Q: What chemical problem does the site on this DUF5004 domain-containing protein from Prolixibacteraceae pose?

A: It mixes greasy side chains with acidic and basic ones, across helices, strands and loops. A binder must cover the greasy parts without burying charges unpaired. Every structure and outcome here is computed, and none is measured.

Q: The target sequence is: MAAKSFLLKITDWLQSTEMFERPRKKLPGKWILFEYFVDKGEELLHFQEDDLKKYQESFTIEFESDEQFLLESTISIKLVQNIKHGSWSVSRNFVSLIHPENFRDSIEFQFAFDRGNLKMLKKDAAGKIEFFGIFRKQKSDT

The starting minibinder, our first parent sequence, is: MRRVSRAAYEAQGIQMASGVFRDGDRRYDVRINYFPNDDEYRLTFTDLDADEPEETVVRLPAEEFEALL

Folding the sequences together gives this model.
């Protein structure tokens, strides 16, 4: 099979993947953090689900279909301490959490969906990772 | 908690997505990694039905990758 023919099929697949299409349909729901990374000095720290349970840390984001969000967090990352609710919007592979009163407290994340999980990334101006989190969607039936 | 070398993480990129692409009866594992320092995506394909699966990597500047979306 010629390489150009294969690449064309991949292009069609990319256009159909939910990762980049219809994020407004995939984001709504309650997302629960189970893993994250953060830079601290010269080190990249990795917190797995067992670490979150051990340290009693939690972080949830609920995206509502009317473009509102609710964020609840006990992790000690400064990035999310000043924003608990507001509106959300999407542009390409970025989602913005817009603070209702102080725009300077708004946050923009790169995001993607990977095998049903939500991945969200924020870097600082120096290129260090302020937050890279992996969230699972809360099931509504228990 | 564990510590990971920042240089090693930057070399791997950020895995933004993965999945299985099907072309007829053939399956491909696809991984999509974003490399912020280069502002590029790298798509890694593995033919899961080949006798000797090999990885193929396609590198695209973010501008070109986003034009495919």
């Amino acid at each position: 099979m010629a390489a150009k023919s294969f690449l064309l099929k991949i292009t069609d697949w990319l256009q159909s993947t939910e990762m980049f299409e219809r994020p407004r349909k995939k984001l709504p729901g309650k997302w629960i953090l189970f893993e994250y990374f953060v830079d601290k000095g010269e080190e990249l720290l990795h917190f797995q689900e067992d670490d979150l349970k051990k340290y009693q840390e939690s972080f949830t984001i609920e995206f509502e279909s009317d473009e509102q969000f609710l964020l609840e967090s006990t992790i000690s990352i400064k990035l999310v301490q000043n924003i608990k609710h507001g509106s959300w919007s999407v542009s390409r592979n970025f989602v913005s959490l817009i603070h209702p009163e102080n725009f300077r407290d708004s946050i923009e994340f790169q995001f993607a969906f990977d095998r049903g999980n939500l991945k969200m990334l924020k870097k600082d101006a120096a290129g260090k990772i302020e937050f890279f989190g992996i969230f699972r969607k809360q099931k509504s039936d228990t | 908690m564990r510590r990971v070398s920042r240089a090693a993480y930057e070399a791997q990129g950020i895995q933004m997505a993965s999945g299985v692409f099907r072309d007829g009866d053939r399956r491909y594992d696809v991984r999509i990694n974003y490399f912020p320092n280069d502002d590029e995506y790298r798509l890694t394909f593995t033919d899961l039905d080949a006798d000797e699966p090999e990885e193929t990597v396609v590198r695209l500047p973010a501008e070109e990758f986003e034009a495919l979306l």

Is there any binding benefit from changing the binder's Met16Leu and Phe21Tyr, both in its second strand?

A: None; the pair is a predicted liability. Neither parent nor variant has a reliable pose, so the loss is tentative and cannot be traced to leucine's branching or tyrosine's hydroxyl.

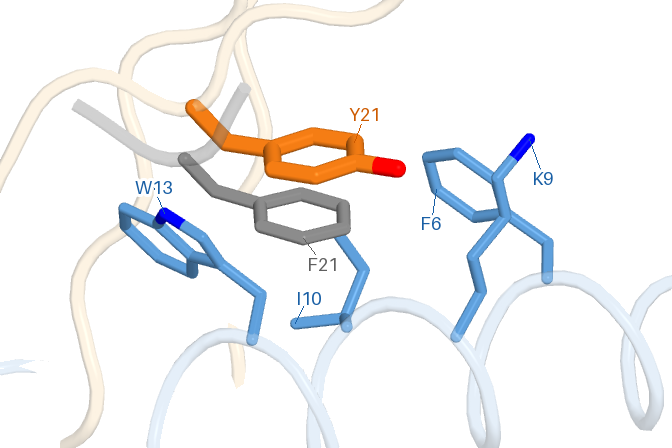
Phe21Tyr near target Phe6, Lys9, Ile10 and Trp13, with the old side chain gray, the new one orange and target residues blue. The close-ups each come from a single predicted structure, whose polar contacts are dashed; only those that persist from model to model count as bonds in the text.

Q: Does Val58Ile, in the binder's fifth strand, improve affinity?

A: No, predicted affinity is steady. Isoleucine adds one carbon to a similarly branched side chain, and the pose remains uncertain. The parent sequence stays.

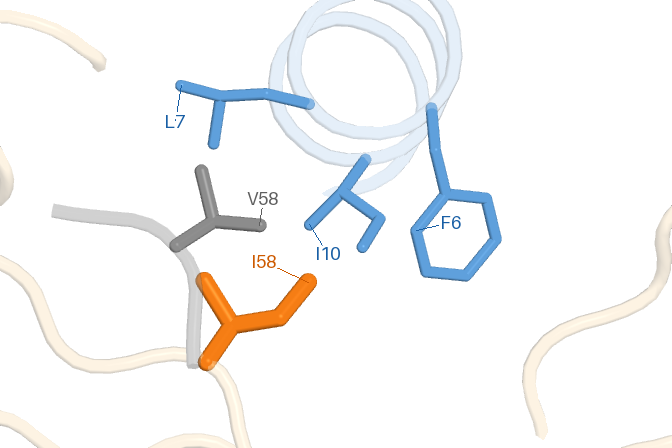
Val58Ile with target Phe6, Leu7 and Ile10.

Q: Would you expect Arg6Pro in the first helix, with Val30Leu in the third strand, to help engage the target?

A: No, the pair should hinder engagement. Proline removes a charge and a backbone hydrogen-bond donor, but with both changes made together and no dependable pose, the cause is open.

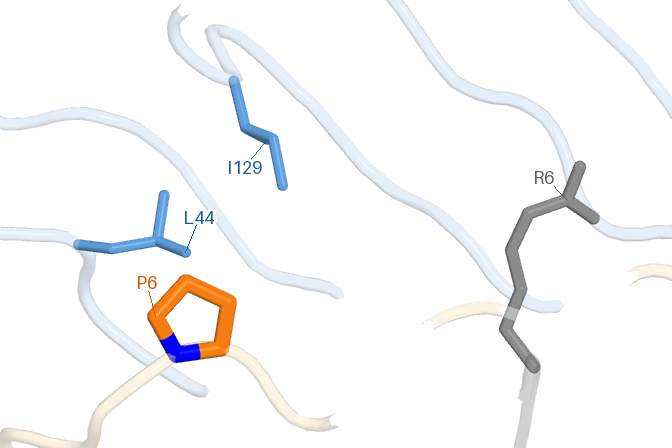
Arg6Pro with target Leu44 and Ile129, the old binder laid onto the new pose.

Q: Does Tyr41Leu, in the fourth strand, make the binder stickier?

A: No, it is predicted to be less sticky. The ring or its hydroxyl may matter, though these poses are too uncertain to say how.

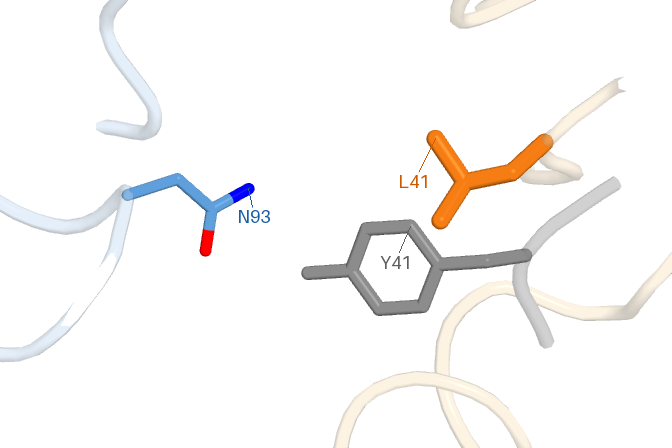
Tyr41Leu beside target Asn93.

Q: Do Ala17Asn and Phe21Met, both in the second strand, reduce affinity?

A: No, computed affinity seems steady. An amide and a flexible hydrophobic chain appear tolerated together, but the binder still has no trustworthy placement, and neither is kept.

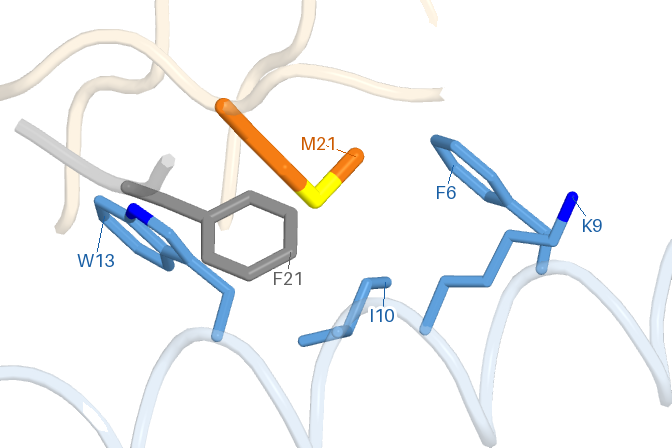
Phe21Met with target Phe6, Lys9, Ile10 and Trp13.

Q: Is there any benefit from Ala17Pro alone?

A: None; it is a predicted liability. Proline often disrupts strands, which could explain why it fares worse than the asparagine variant, although the pose is again unresolved.

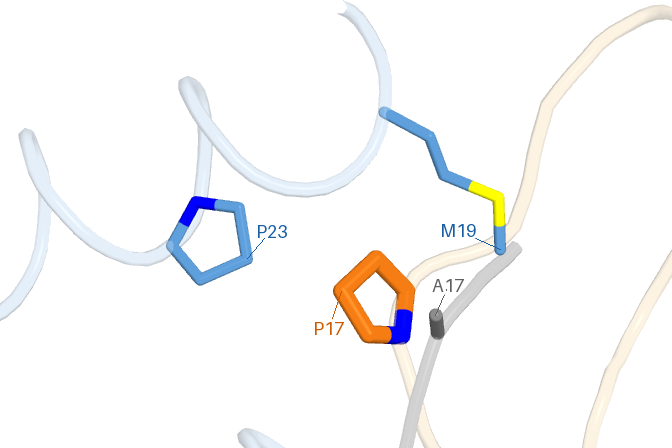
Ala17Pro with target Met19 and Pro23, the old binder laid onto the new pose.

Q: Ala8 lies in the binder's first helix, with no contacts established. Does Ala8Glu improve affinity?

A: Yes, predicted affinity improves greatly, and the binder now has a defined pose. Yet Glu8 makes no lasting contact with the target, so its contacts do not explain the gain. It may stabilize the helix or disfavor competing placements. This variant becomes the parent sequence.

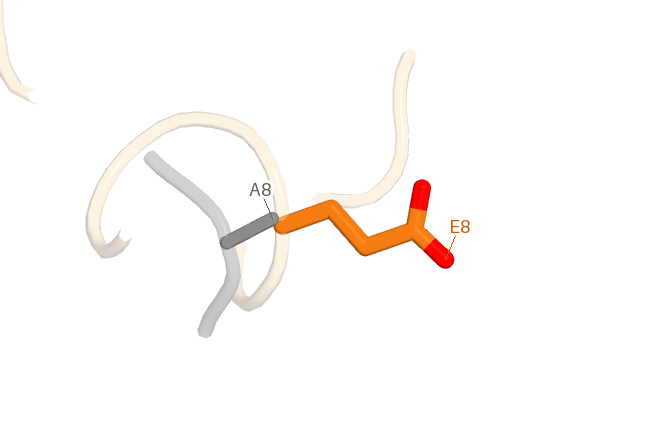
Ala8Glu, with no target residue close enough to be drawn.

Q: In this parent sequence, Tyr41 hydrogen-bonds to target Asn93 and Gln110. Would you expect Tyr41Lys to help?

A: No, it should hinder engagement severely, and the pose becomes unreliable. Both leucine and lysine fare worse here, suggesting that the position needs a rigid ring holding a hydroxyl toward those amides.

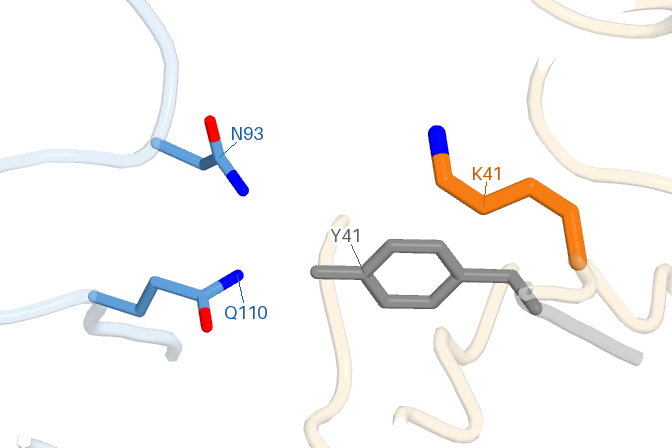
Tyr41Lys with target Asn93 and Gln110.

Q: Binder Arg6 forms a salt bridge with target Asp39, hydrogen-bonds to the backbones of Gly41, Glu42 and Ile129, and lies along Glu42, Glu43 and Leu44. Binder Pro36, in a loop, rests on target Ile129. Do Arg6Glu and Pro36Val make the binder stickier?

A: No, far less sticky in the prediction, with no settled pose. Glutamate probably meets repulsion in this acidic patch, while losing proline may loosen the loop. Their effects cannot be separated.

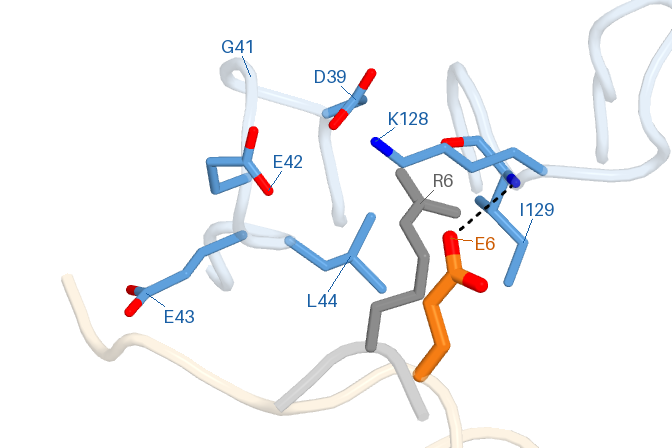
Arg6Glu with target Asp39, Glu42, Glu43 and Ile129.

Q: Binder Val30 touches target Trp13. Does Val30Leu by itself reduce affinity?

A: No, modelled affinity seems steady. Leucine still meets Trp13. Binder Phe45 gains target Phe6, but binder Val20 and Ile32 lose their contacts with Trp13, and binder Phe21 leaves target Lys9. The extra bulk appears merely to redistribute contacts, and Val30 stays.

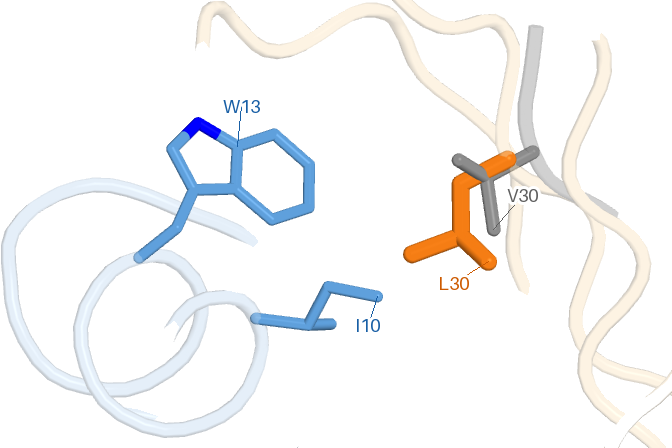
Val30Leu with target Ile10 and Trp13.

Q: Ser5, in the binder's first strand, grazes target Glu42. Gln15, in its second, hydrogen-bonds to target Asp114 and, through the backbone, to Lys119. Is there any benefit from Ser5Asp with Gln15Leu?

A: None; they are a large predicted liability, and confidence in the pose is lost. Aspartate may repel Glu42, and leucine's side chain cannot hydrogen-bond to Asp114. Either could contribute.

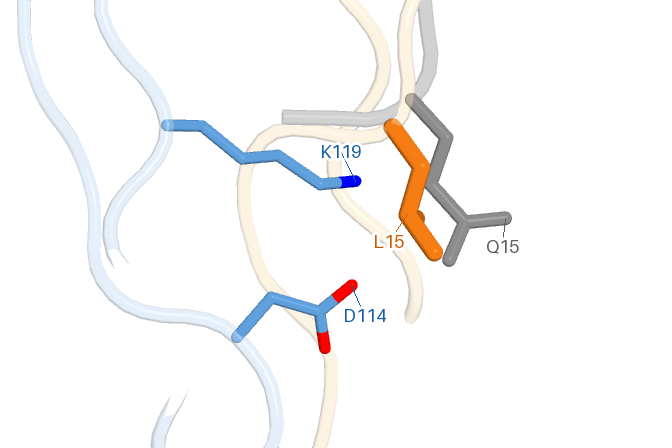
Gln15Leu with target Asp114 and Lys119.

Q: Binder Arg6 has its network around target Asp39, and binder Ala17 contacts target Met19. Do Arg6Asn and Ala17Asp improve affinity?

A: No, predicted affinity drops sharply, leaving no credible pose. Asparagine lacks arginine's reach and charge, while aspartate brings an acid to a greasy spot near target Glu18. Both are plausible causes.

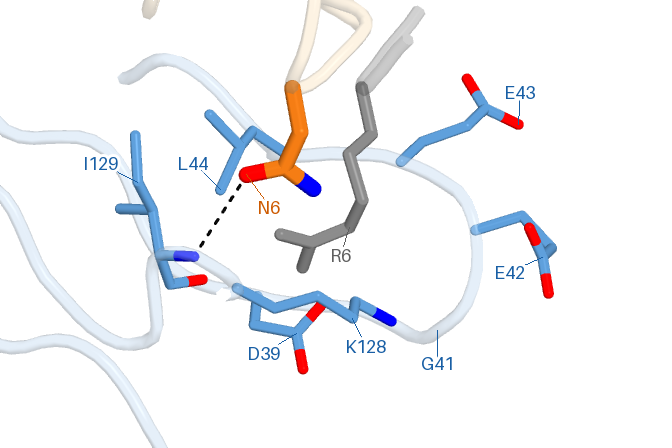
Arg6Asn with target Asp39, Glu42, Glu43 and Ile129.

Q: Binder Met1 lies against target Leu45 and Phe47, with a backbone hydrogen bond to Asp51. Leu68, in the binder's second helix, has a backbone hydrogen bond to target Gln15. Would you expect Met1Val and Leu68Tyr to help?

A: No, predicted engagement seems unaffected. Val1 keeps Phe47 and Asp51 but loses Leu45. Tyr68 trades the hydrogen bond for contact with target Thr11 and Leu14. Binder Val58 gains target Ile10, while binder Phe21 loses target Phe6. These exchanges may cancel, and neither change is kept.

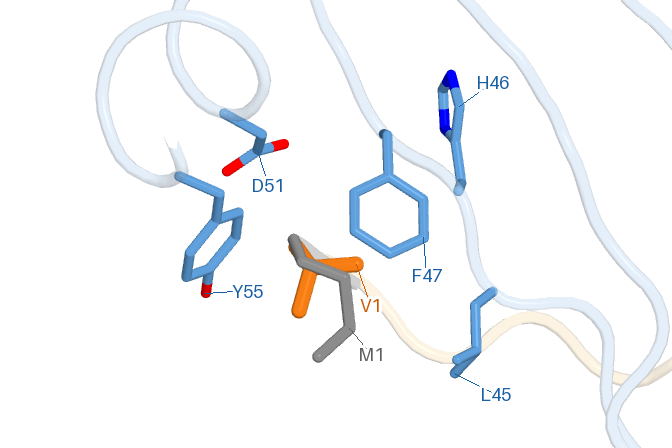
Met1Val with target Leu45, Phe47 and Asp51.

Q: Phe65, also in the second helix, touches target Leu14 and Phe20. Does Phe65Val make the binder stickier?

A: No, about equally sticky as modelled. Valine keeps only Phe20. Binder Met16 and Leu68 pick up contacts with target Phe132 and Gln15, respectively. Binder Tyr34 loses its packing against target Lys123, and binder Gln15 its bond to target Asp114. That bond and the ring at position 65 both seem dispensable, but the parent sequence stays.

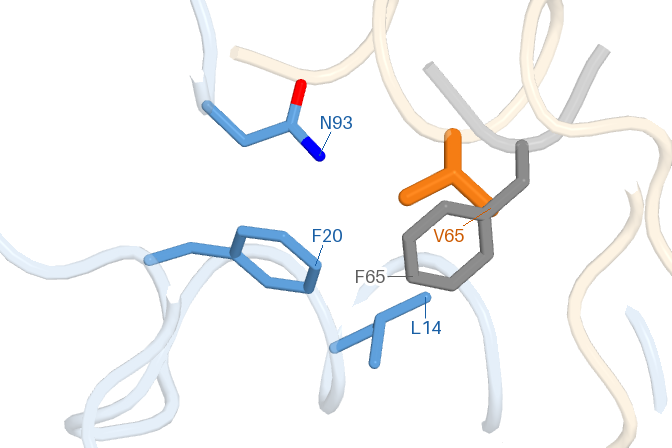
Phe65Val with target Leu14, Phe20 and Asn93.

Q: Binder Ala17 reaches only target Met19, and the terminal Leu69 sits against target Phe20, Arg92 and Asn93. Do Ala17Tyr and Leu69His reduce affinity?

A: No, predicted affinity increases. Tyr17 spreads across target Trp13, Thr17, Glu18 and Met19, while His69 keeps leucine's partners. Binder Leu68 gains target Phe20, although binder Ile32 leaves target Trp13 and binder Phe65 leaves target Leu14. Tyrosine's broader coverage is a plausible reason, but neither change is isolated. Both enter the parent sequence.

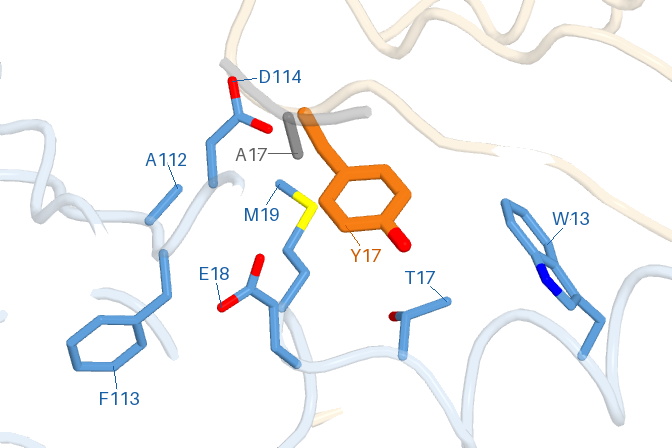
Ala17Tyr with target Trp13, Thr17, Glu18 and Met19.

Q: Arg3, in the binder's first strand, forms a salt bridge with target Glu43 and touches Leu45. Tyr17 covers that patch around target Met19. Is there any benefit from Arg3Gln with Tyr17Asp?

A: None; they are a large predicted liability, and the pose turns doubtful. Glutamine gives up the ion pair, and aspartate replaces a broad ring with a small acid. Both variants carrying Asp17 fare badly, though each includes another change.

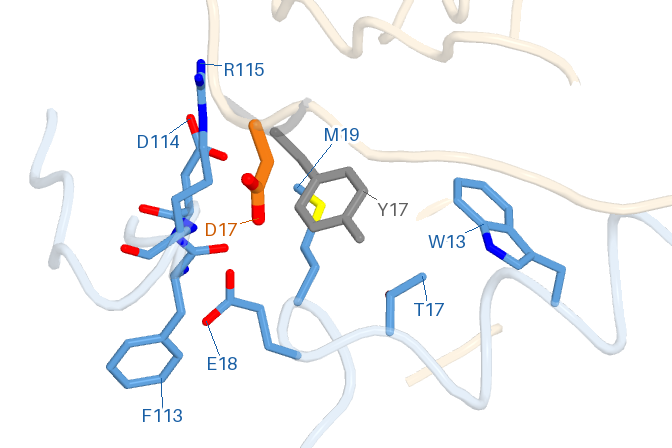
Tyr17Asp with target Trp13, Glu18 and Met19, the variant laid onto the earlier design's pose.

Q: Binder Arg6 still pairs with target Asp39 and bonds to the nearby backbone. Tyr28, in the binder's third strand, contacts target Phe6. Do Arg6Tyr and Tyr28Ile improve affinity?

A: No, predicted affinity drops steeply. Ile28 still meets Phe6. Tyr6 hydrogen-bonds to Asp39 and touches target Glu42, Glu43, Leu44 and Lys128, but the salt bridge and backbone bonds disappear. Binder Glu10 also loses its salt bridge to target Lys128 and its hold on Ile129. A neutral ring seems a poor substitute for arginine, though Ile28 may share the blame.

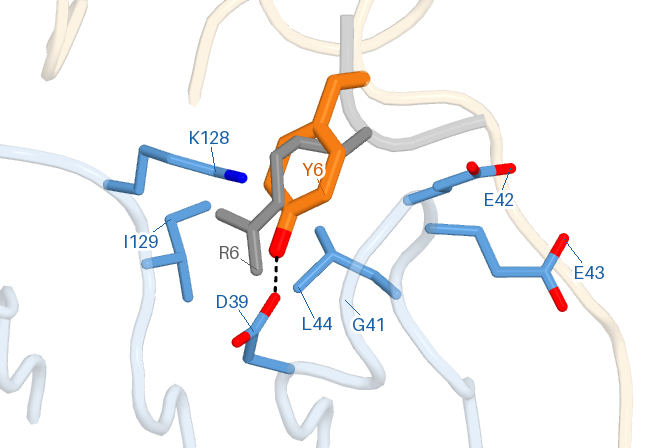
Arg6Tyr with target Asp39, Glu42, Glu43, Leu44 and Lys128.

Q: Which design comes out best overall?

A: The one carrying Ala8Glu, Ala17Tyr and Leu69His. It has a confidently modelled interface and is predicted to bind far better than the start.

Its sequence is: MRRVSRAEYEAQGIQMYSGVFRDGDRRYDVRINYFPNDDEYRLTFTDLDADEPEETVVRLPAEEFEALH

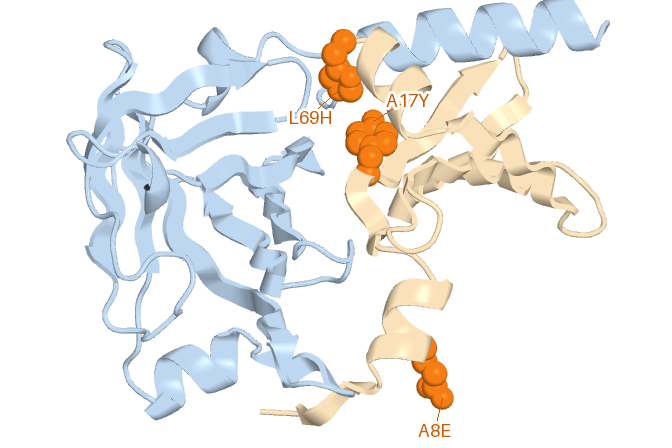
The final complex, with the target pale blue, the binder pale orange and side chains that differ from the start as orange spheres.

Q: What does this target want from a binder?

A: The predictions favor a first strand whose Arg2 and Val4 pair, backbone to backbone, with target His46 and Leu44. Around it they favor matched charges: binder Arg3 and Arg6 facing target Glu43 and Asp39, and binder Glu10 facing target Lys128. Every variant replacing Arg6 fares worse, though always with a second change.

They also favor hydrophobic cover. Binder Tyr9 and Ile14 meet the patch around target Ile129, while binder Phe21, Tyr28 and Val30 line the helix bearing target Phe6 and Trp13. Modest hydrophobic swaps at binder positions 30 and 65 make little difference.

The best-supported single choices are Tyr41, which bonds to target Asn93 and Gln110, and Glu8, whose benefit seems indirect. Tyr17 and His69 are favored as a pair. The predictions argue against leucine or lysine at binder position 41 and proline at 17 and, less conclusively, against acids at 5, 6 or 17, near the target's own acidic residues.